# Antibody Fv variants against a muconolactone isomerase domain-containing protein

The target is a muconolactone isomerase domain-containing protein from Actinomycetes.

Target sequence: MEYLVDMRTTVPEGTTDDEVADMRRREAVRAAELVEQGNLLRLWRPPLAPGEWRTWGLFRADDADQLETVLASMPLRAWRTEDVTPLTPHPSDPGQPPR

Starting Fv: VH: DVQLQESGPSLVKPSQTLSLTCSVTGDSITNFHLSWIRKFPGNRLEYMGYVSALGSAAYNPSLKSRISITRDTSKNQYYLDLNSVTTEDTATYYCANFLFSYWGQGTLVTVSA VL: DIVLTQSPATLSVTPGNSVSLSCRASQSEGIFIHWYQQKSHESPRLLIKFDSKRVSGIPSRFSGSGSGTDFTLSINSVETEDFGMYFCQQFDFPINTFGGGTKLEIK

The two are predicted to dock like this:
């Protein structure tokens, strides 16, 4: 099942630039693993206000419990608020294979 | 226990299209991201491009006008097409997964008149 | 474009000695380096991913280190099965770049 996840990151006060860089690097490693596992399909940058850290992700998981496990495994989860929208195939989706 | 295996002709004439298949066993390719890599005589490796789990592709800019990477999920196969080959395209061609932890055995393709 | 320069091109070593293989990147930000071994007539074998993470099943005598533009593969107490080609690779979307390789050979 596919999920659209709106991920908003807020860096805690007092976090150093080195700590942010380390977190970004660890996040990139985990994201690459999730791509390999088939759990992360696409990432987008929505329109952003200045200084805003926000990403839209298309995730694939068996169910909402597996999705939570996937999201909890990401290092940036500690700094993030997530809005999850489950997606259902649309009959007119040009990417959907024929019956 | 994923396995990758390249197949196709070992000899291609200049100006023709080189066409290779990567067959996947041990898992379905619907969640799979696959890359093509080639090794020239003299041991230089070149990343050619990939096809994603959604079926979209991206290519090395040096090849972009000549390369196509596609898949067929019903056959569990990936395809590499390289158009207008020259002798400089003589290489061993590999398929590999996203993290490069699984590689096919490679297939040598010689481009010669 | 990112360029990876591996040095030396050839490294001769007596078994039992330790060696370091160098990979230098032309850019410093946002890159990860993977390391591969390739023996004659074999496919590349991933040794180290993401600069320093050893792949499961790879002997502990192999280690990766480095940051910025300078990366190193170390082999402690080289064994006879270790001789062959070693490649570094920049892992970045969408296009990955390989170094020119280092040949490790018996002295």

The site combines a helical stretch from R24 to Q37, the loop residue G38, and the strand residues L41, R42 and R60. Binder residues always carry VH or VL and are numbered sequentially along each chain; residues without a prefix belong to the target.

All structures and outcomes here come from computation, and none has been measured. Each variant is built on and compared with the reference, the best design so far.

## 1. VH N31->W + VL F32->W

VH N31 hydrogen-bonds to R60, while VL F32 lies against R25, A28 and V29. Predicted binding is reduced.

VH W31 reaches E2, L41 and R60, but the hydrogen bonds from VH N31 and the VH T30 backbone to R60 disappear. VL W32 loses A28. Either bulky ring could be responsible.

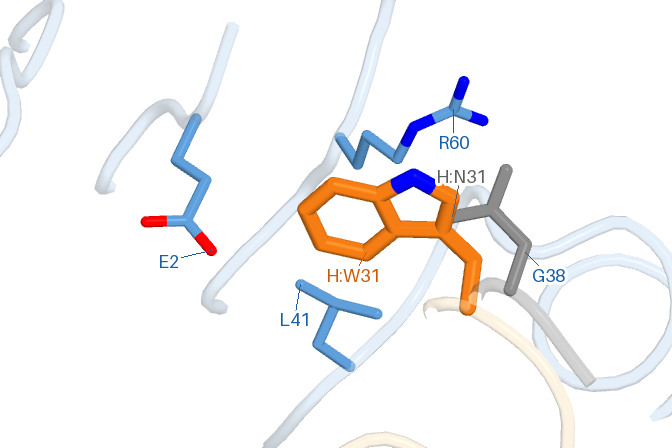
VH N31->W near E2, G38, L41 and R60, with the old side chain gray, the new one orange and target residues blue. Only one of the repeated predictions is pictured each time, with dashes for its possible hydrogen bonds; a bond that most other predictions lack is treated as absent in the text.

## 2. VH N31->Y + VH F98->M

VH N31 bonds to R60. VH F98, in CDR-H3, covers A32, V35 and E36, and its backbone hydrogen-bonds to E36. The modelled interface deteriorates sharply.

No reliable binding pose emerges. Flexible methionine may replace the flat ring poorly, although the changes are not separated.

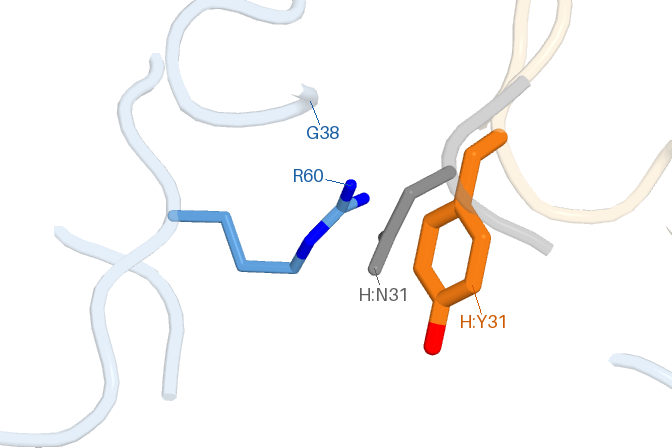
VH N31->Y with G38 and R60.

## 3. VH N31->E

An acid replaces the amide that bonds to R60. The change is expected to hurt.

VH E31 forms a salt bridge with R60, while the VH T30 backbone bond is lost. The charge pair may not repay the cost of shedding water.

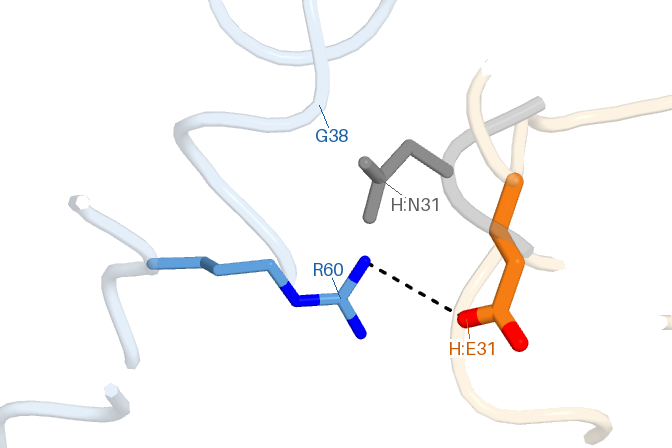
VH N31->E with G38 and R60.

## 4. VH L99->W

VH L99 rests on A32 and E36, with a backbone hydrogen bond to E36. Predicted binding is greatly reduced.

The model cannot place the Fv reliably. Tryptophan is probably too large for this position against the helix.

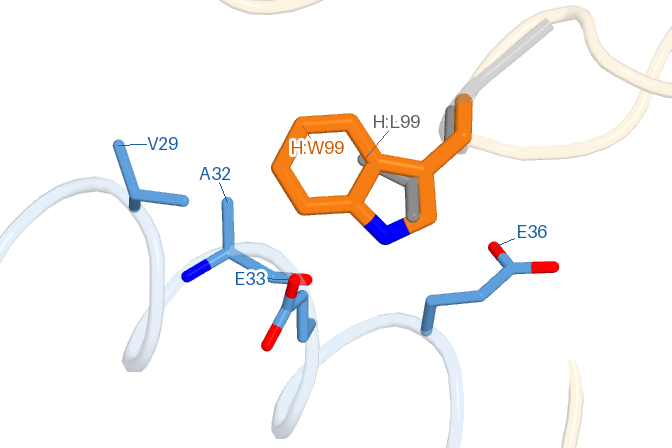
VH L99->W, laid onto the earlier design's pose, with V29, A32, E33 and E36.

## 5. VH H33->N + VL D51->L

VH H33 only grazes V35, whereas VL D51 forms a salt bridge with R25. The pair is expected to hurt badly.

The binding mode becomes uncertain. Leucine may sit poorly beside the charged R25, or VH H33 may support the neighbouring loops.

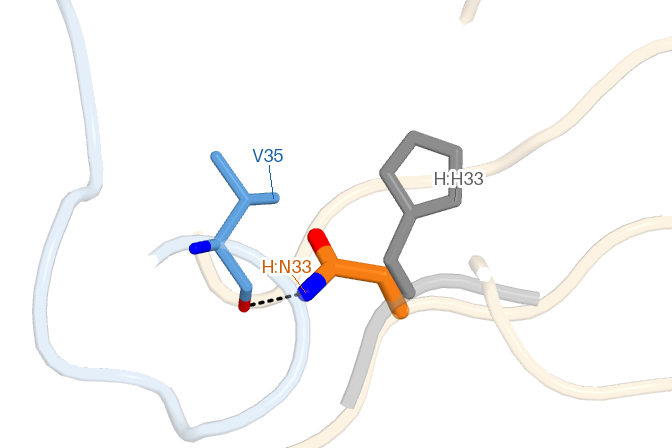
VH H33->N with V35.

## 6. VL F32->I + VL F50->L

VL F32 touches R25, A28 and V29, and VL F50 continues along the helix over V29 and A32. The modelled interface deteriorates severely.

No dependable pose remains. Removing both rings at once may leave too little nonpolar surface around V29.

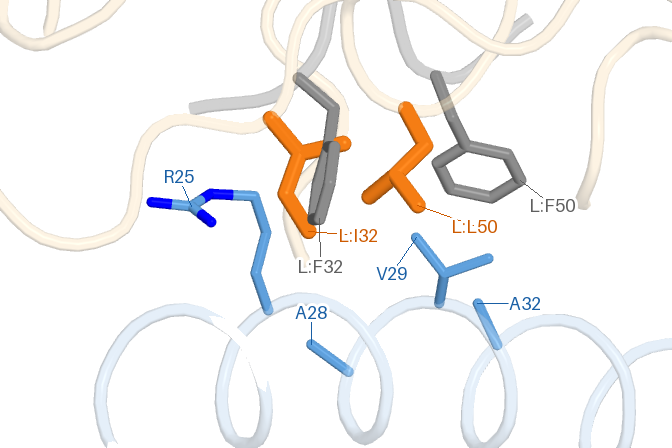
VL F32->I and VL F50->L with R25, A28, V29 and A32.

## 7. VH F32->R

VH F32, in CDR-H1, has no lasting contact with the target. Predicted binding is improved.

VH R32 hydrogen-bonds to the backbone of Q37. Carbonyls at a helix end often lack partners, which plausibly suits a long, positive donor. The VH T30 bond to R60 is lost here too, so it appears dispensable. This variant becomes the reference.

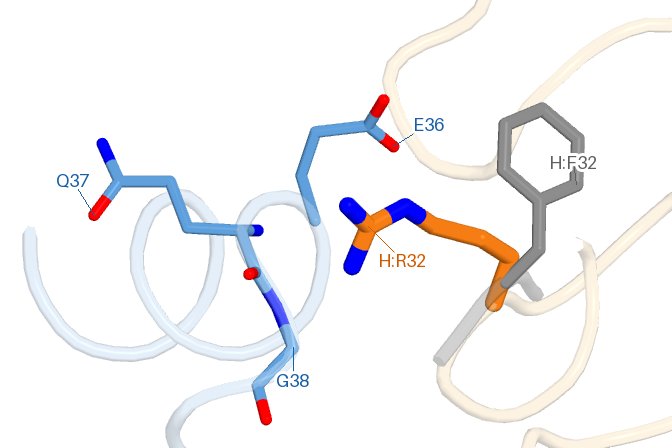
VH F32->R with E36, Q37 and G38.

## 8. VH F98->L + VL I31->L

VH F98 spans A32, V35 and E36, and VL I31 hydrogen-bonds to R25 through its backbone. Predicted binding is strongly reduced.

The complex has no trustworthy pose. Since the VL I31 bond does not use its side chain, the missing ring is the likelier cause, though this is not isolated.

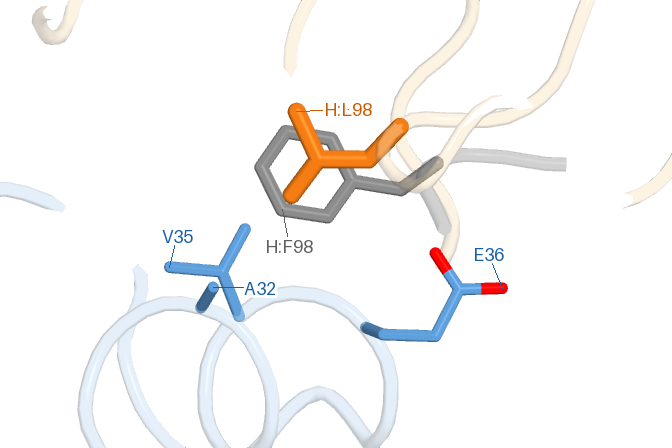
VH F98->L with A32, V35 and E36.

## 9. VL F91->L

VL F91, in CDR-L3, sits against A32. The modelled interface deteriorates.

VL L91 makes no sustained target contact, and a new salt bridge from VL K53 to E33 does not compensate. Alanine projects so little that a larger side chain is probably needed to reach it.

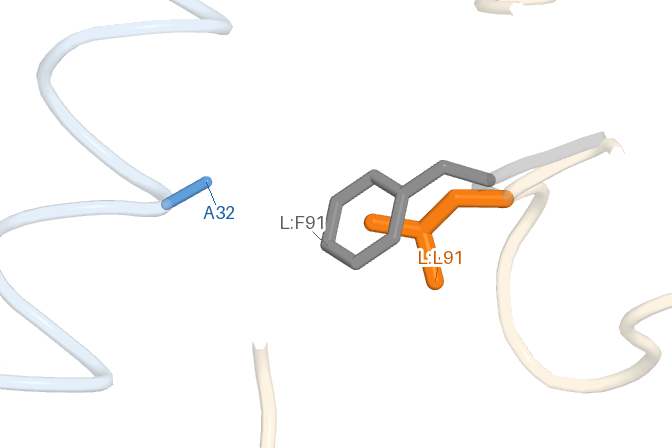
VL F91->L with A32.

## 10. VL I31->F + VL D51->S

Both old residues engage R25, VL I31 by its backbone and VL D51 by charge. Predicted binding is essentially unchanged.

Both replacements only brush R25, suggesting that neither polar link is essential. The reference is retained.

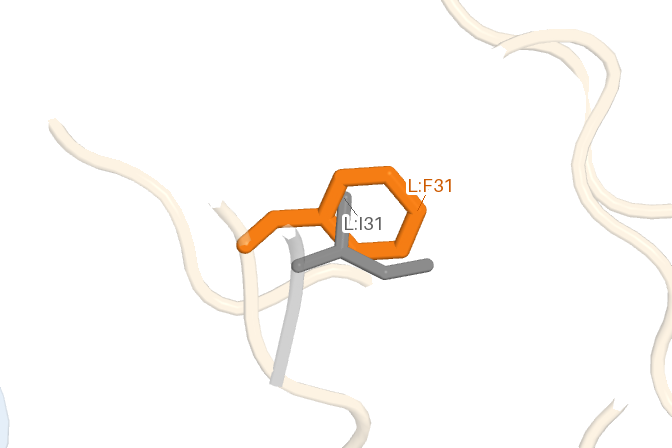
VL I31->F, with no target residue close enough to be drawn.

## 11. VH N97->F + VL D51->L

VH N97 touches and hydrogen-bonds to E36, and VL D51 pairs with R25. These changes are expected to hurt considerably.

No convincing pose is found. Each puts a nonpolar group beside a target charge, and VH F97 cannot donate a side-chain hydrogen bond. Their separate costs are unknown.

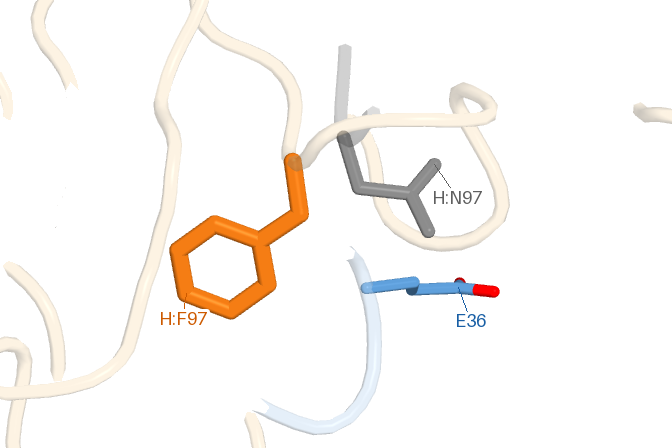
VH N97->F with E36.

## 12. VH N31->D + VL F32->W

In the reference, VH N31 both bonds to and leans on R60, while VL F32 meets R25, A28 and V29. Predicted binding is much reduced.

VH D31 gains a salt bridge with R60, but VL W32 again misses A28, and the VH L99 backbone bond to E36 disappears. That distant loss suggests a shift in how the Fv sits on the helix.

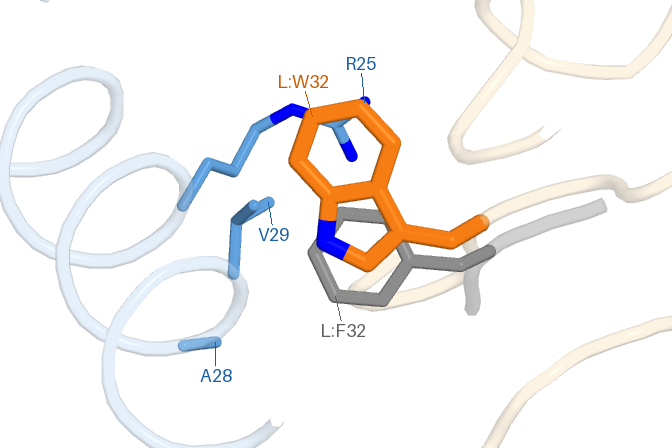
VL F32->W with R25, A28 and V29.

## 13. VH F98->I + VL D51->T

VH F98 contacts A32, V35 and E36, and VL D51 is the charge partner of R25. The modelled interface deteriorates markedly.

The pose is unresolved. Serine was tolerated at VL 51 in variant 10, so suspicion falls mainly on the lost ring, although threonine's branching could contribute.

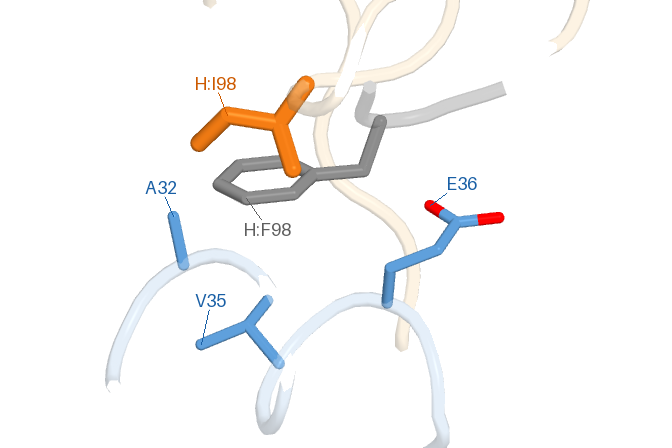
VH F98->I with A32, V35 and E36.

## 14. VH L99->I + VL F91->Y

VH L99 and VL F91 both touch A32, and VH L99 also engages E36. A large loss of binding is predicted.

Although both changes are conservative, no reliable pose survives. The space around A32 may be too closely fitted for a shifted branch or an added hydroxyl.

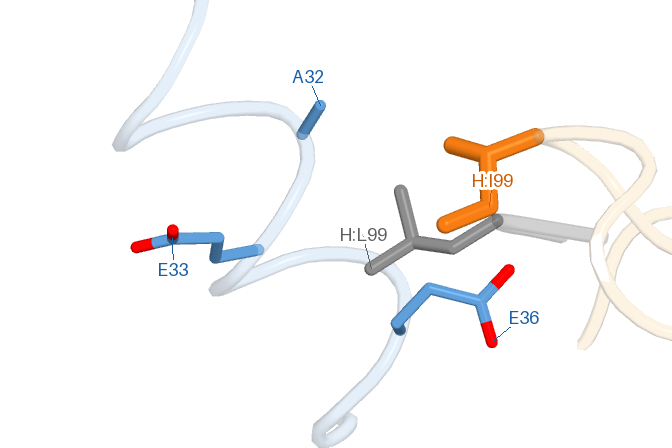
VH L99->I with A32, E33 and E36.

## 15. VH N31->Y + VL G30->L

VH N31 engages R60, while VL G30 hardly reaches R25. The modelled interface improves.

VH Y31 lies against L41 and R60, and VL L30 against R25. Both probably exploit the nonpolar surface that long arginine side chains offer, though the credit cannot be divided. The result also points to VH F98->M as the problem in variant 2. Both changes enter the reference.

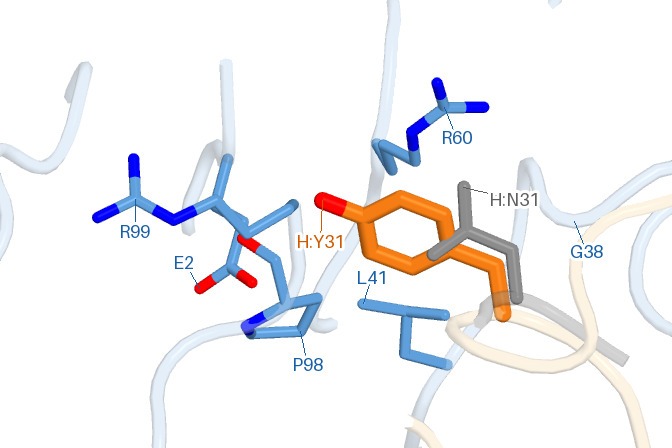
VH N31->Y with E2, G38, L41, R60, P98 and R99.

## 16. VH Y31->F + VH F98->L

VH Y31 contacts L41 and R60, and VH F98 covers A32, V35 and E36. Predicted binding is sharply reduced.

VH F31 keeps R60 but loses L41. VH L98 keeps V35 and E36, including the backbone bond, but loses A32. As in variant 9, leucine seems too short to reach this alanine, though the missing hydroxyl at VH 31 may also matter.

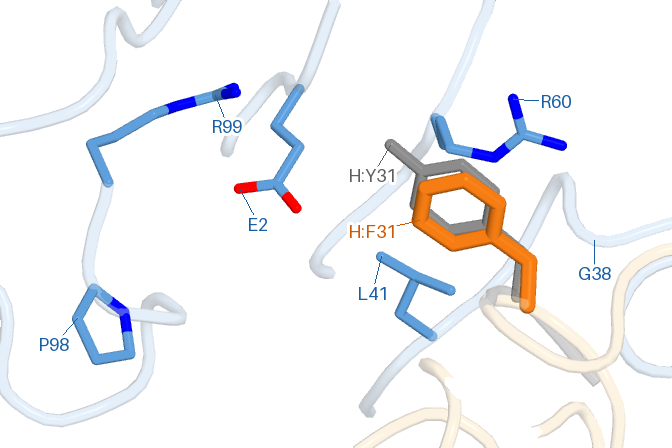
VH Y31->F with E2, G38, L41, R60, P98 and R99.

## 17. VL F32->L + VL P94->G

VL F32 touches R25, A28 and V29, whereas VL P94 has no persistent target contact. Together, the changes are expected to help.

VL L32 keeps R25 and V29, and VL G94 remains out of contact. Their neighbours gain: VL L30 now reaches A28, and VL F93 reaches A28 and A31. A smaller side chain and a more flexible CDR-L3 may let these residues settle onto the helix. Both changes are carried forward.

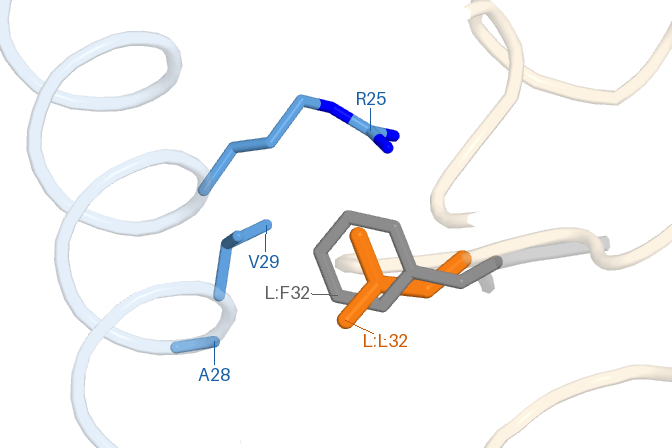
VL F32->L with R25, A28 and V29.

## 18. VH S56->E + VL D51->N

VH S56, in CDR-H2, makes no consistent target contact, and VL D51 pairs with R25. Predicted binding stays about the same.

VH E56 forms a salt bridge with R42, while VL N51 only skims R25. The VL I31 backbone bond to R25 and the VL F93 contact with V35 are also lost. Gains and losses may cancel, and neither change is kept.

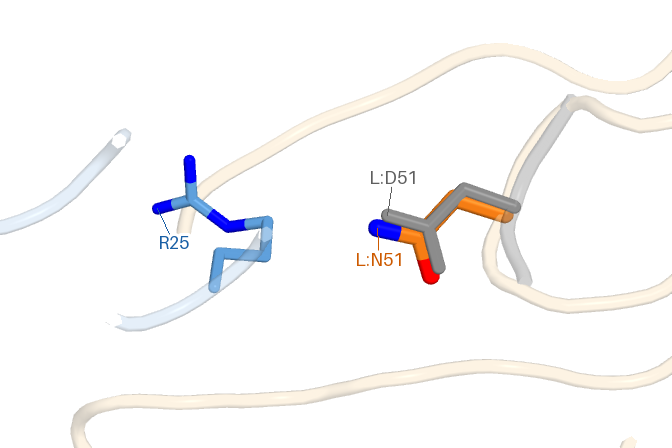
VL D51->N with R25.

## The resulting design

Variant 17 is the best overall, combining VH N31->Y + VH F32->R + VL G30->L + VL F32->L + VL P94->G. Its predicted binding is greatly improved over the start, and its interface is modelled with confidence.

Final Fv: VH: DVQLQESGPSLVKPSQTLSLTCSVTGDSITYRHLSWIRKFPGNRLEYMGYVSALGSAAYNPSLKSRISITRDTSKNQYYLDLNSVTTEDTATYYCANFLFSYWGQGTLVTVSA VL: DIVLTQSPATLSVTPGNSVSLSCRASQSELILIHWYQQKSHESPRLLIKFDSKRVSGIPSRFSGSGSGTDFTLSINSVETEDFGMYFCQQFDFGINTFGGGTKLEIK

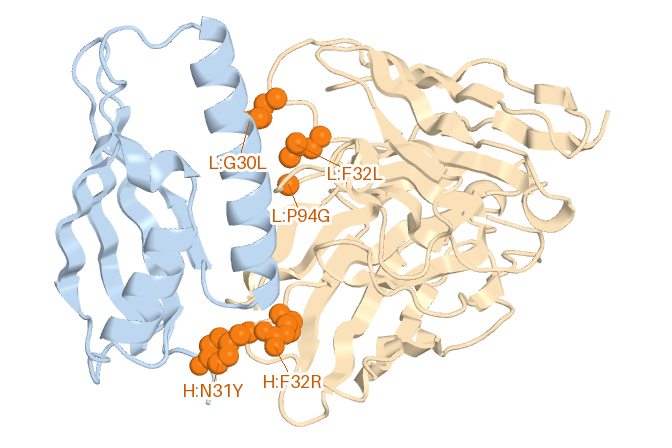
The final complex, with the target pale blue, the binder pale orange and side chains that differ from the start as orange spheres.

## What the target wants

The predictions favor close nonpolar packing on the helix, centred on A32. VH F98, VH L99, VL F50 and VL F91 converge there, and VL F93 covers A28, A31, A32 and V35. E36 takes hydrogen bonds from VH N97 and the backbones of VH F98 and VH L99. This core is best preserved: VH L99->W and VL F91->L each reduce predicted binding alone, and so does every pair that replaces VH F98.

The edges offer more room. The models favor arginine at VH 32 for the Q37 backbone and, as parts of paired changes, tyrosine at VH 31 against R60, leucines at VL 30 and VL 32 along R25, A28 and V29, and glycine at VL 94. VH L54 covers L41 and R42 throughout.

Salt bridges alone are a poor guide. Variants with an acid at VH 31 fare worse despite pairing with R60, while those with serine or asparagine at VL 51 give up the bridge to R25 at no net predicted cost. The predictions also discourage tryptophan at VL 32 and leucine at VL 51, although both are tested only alongside other changes.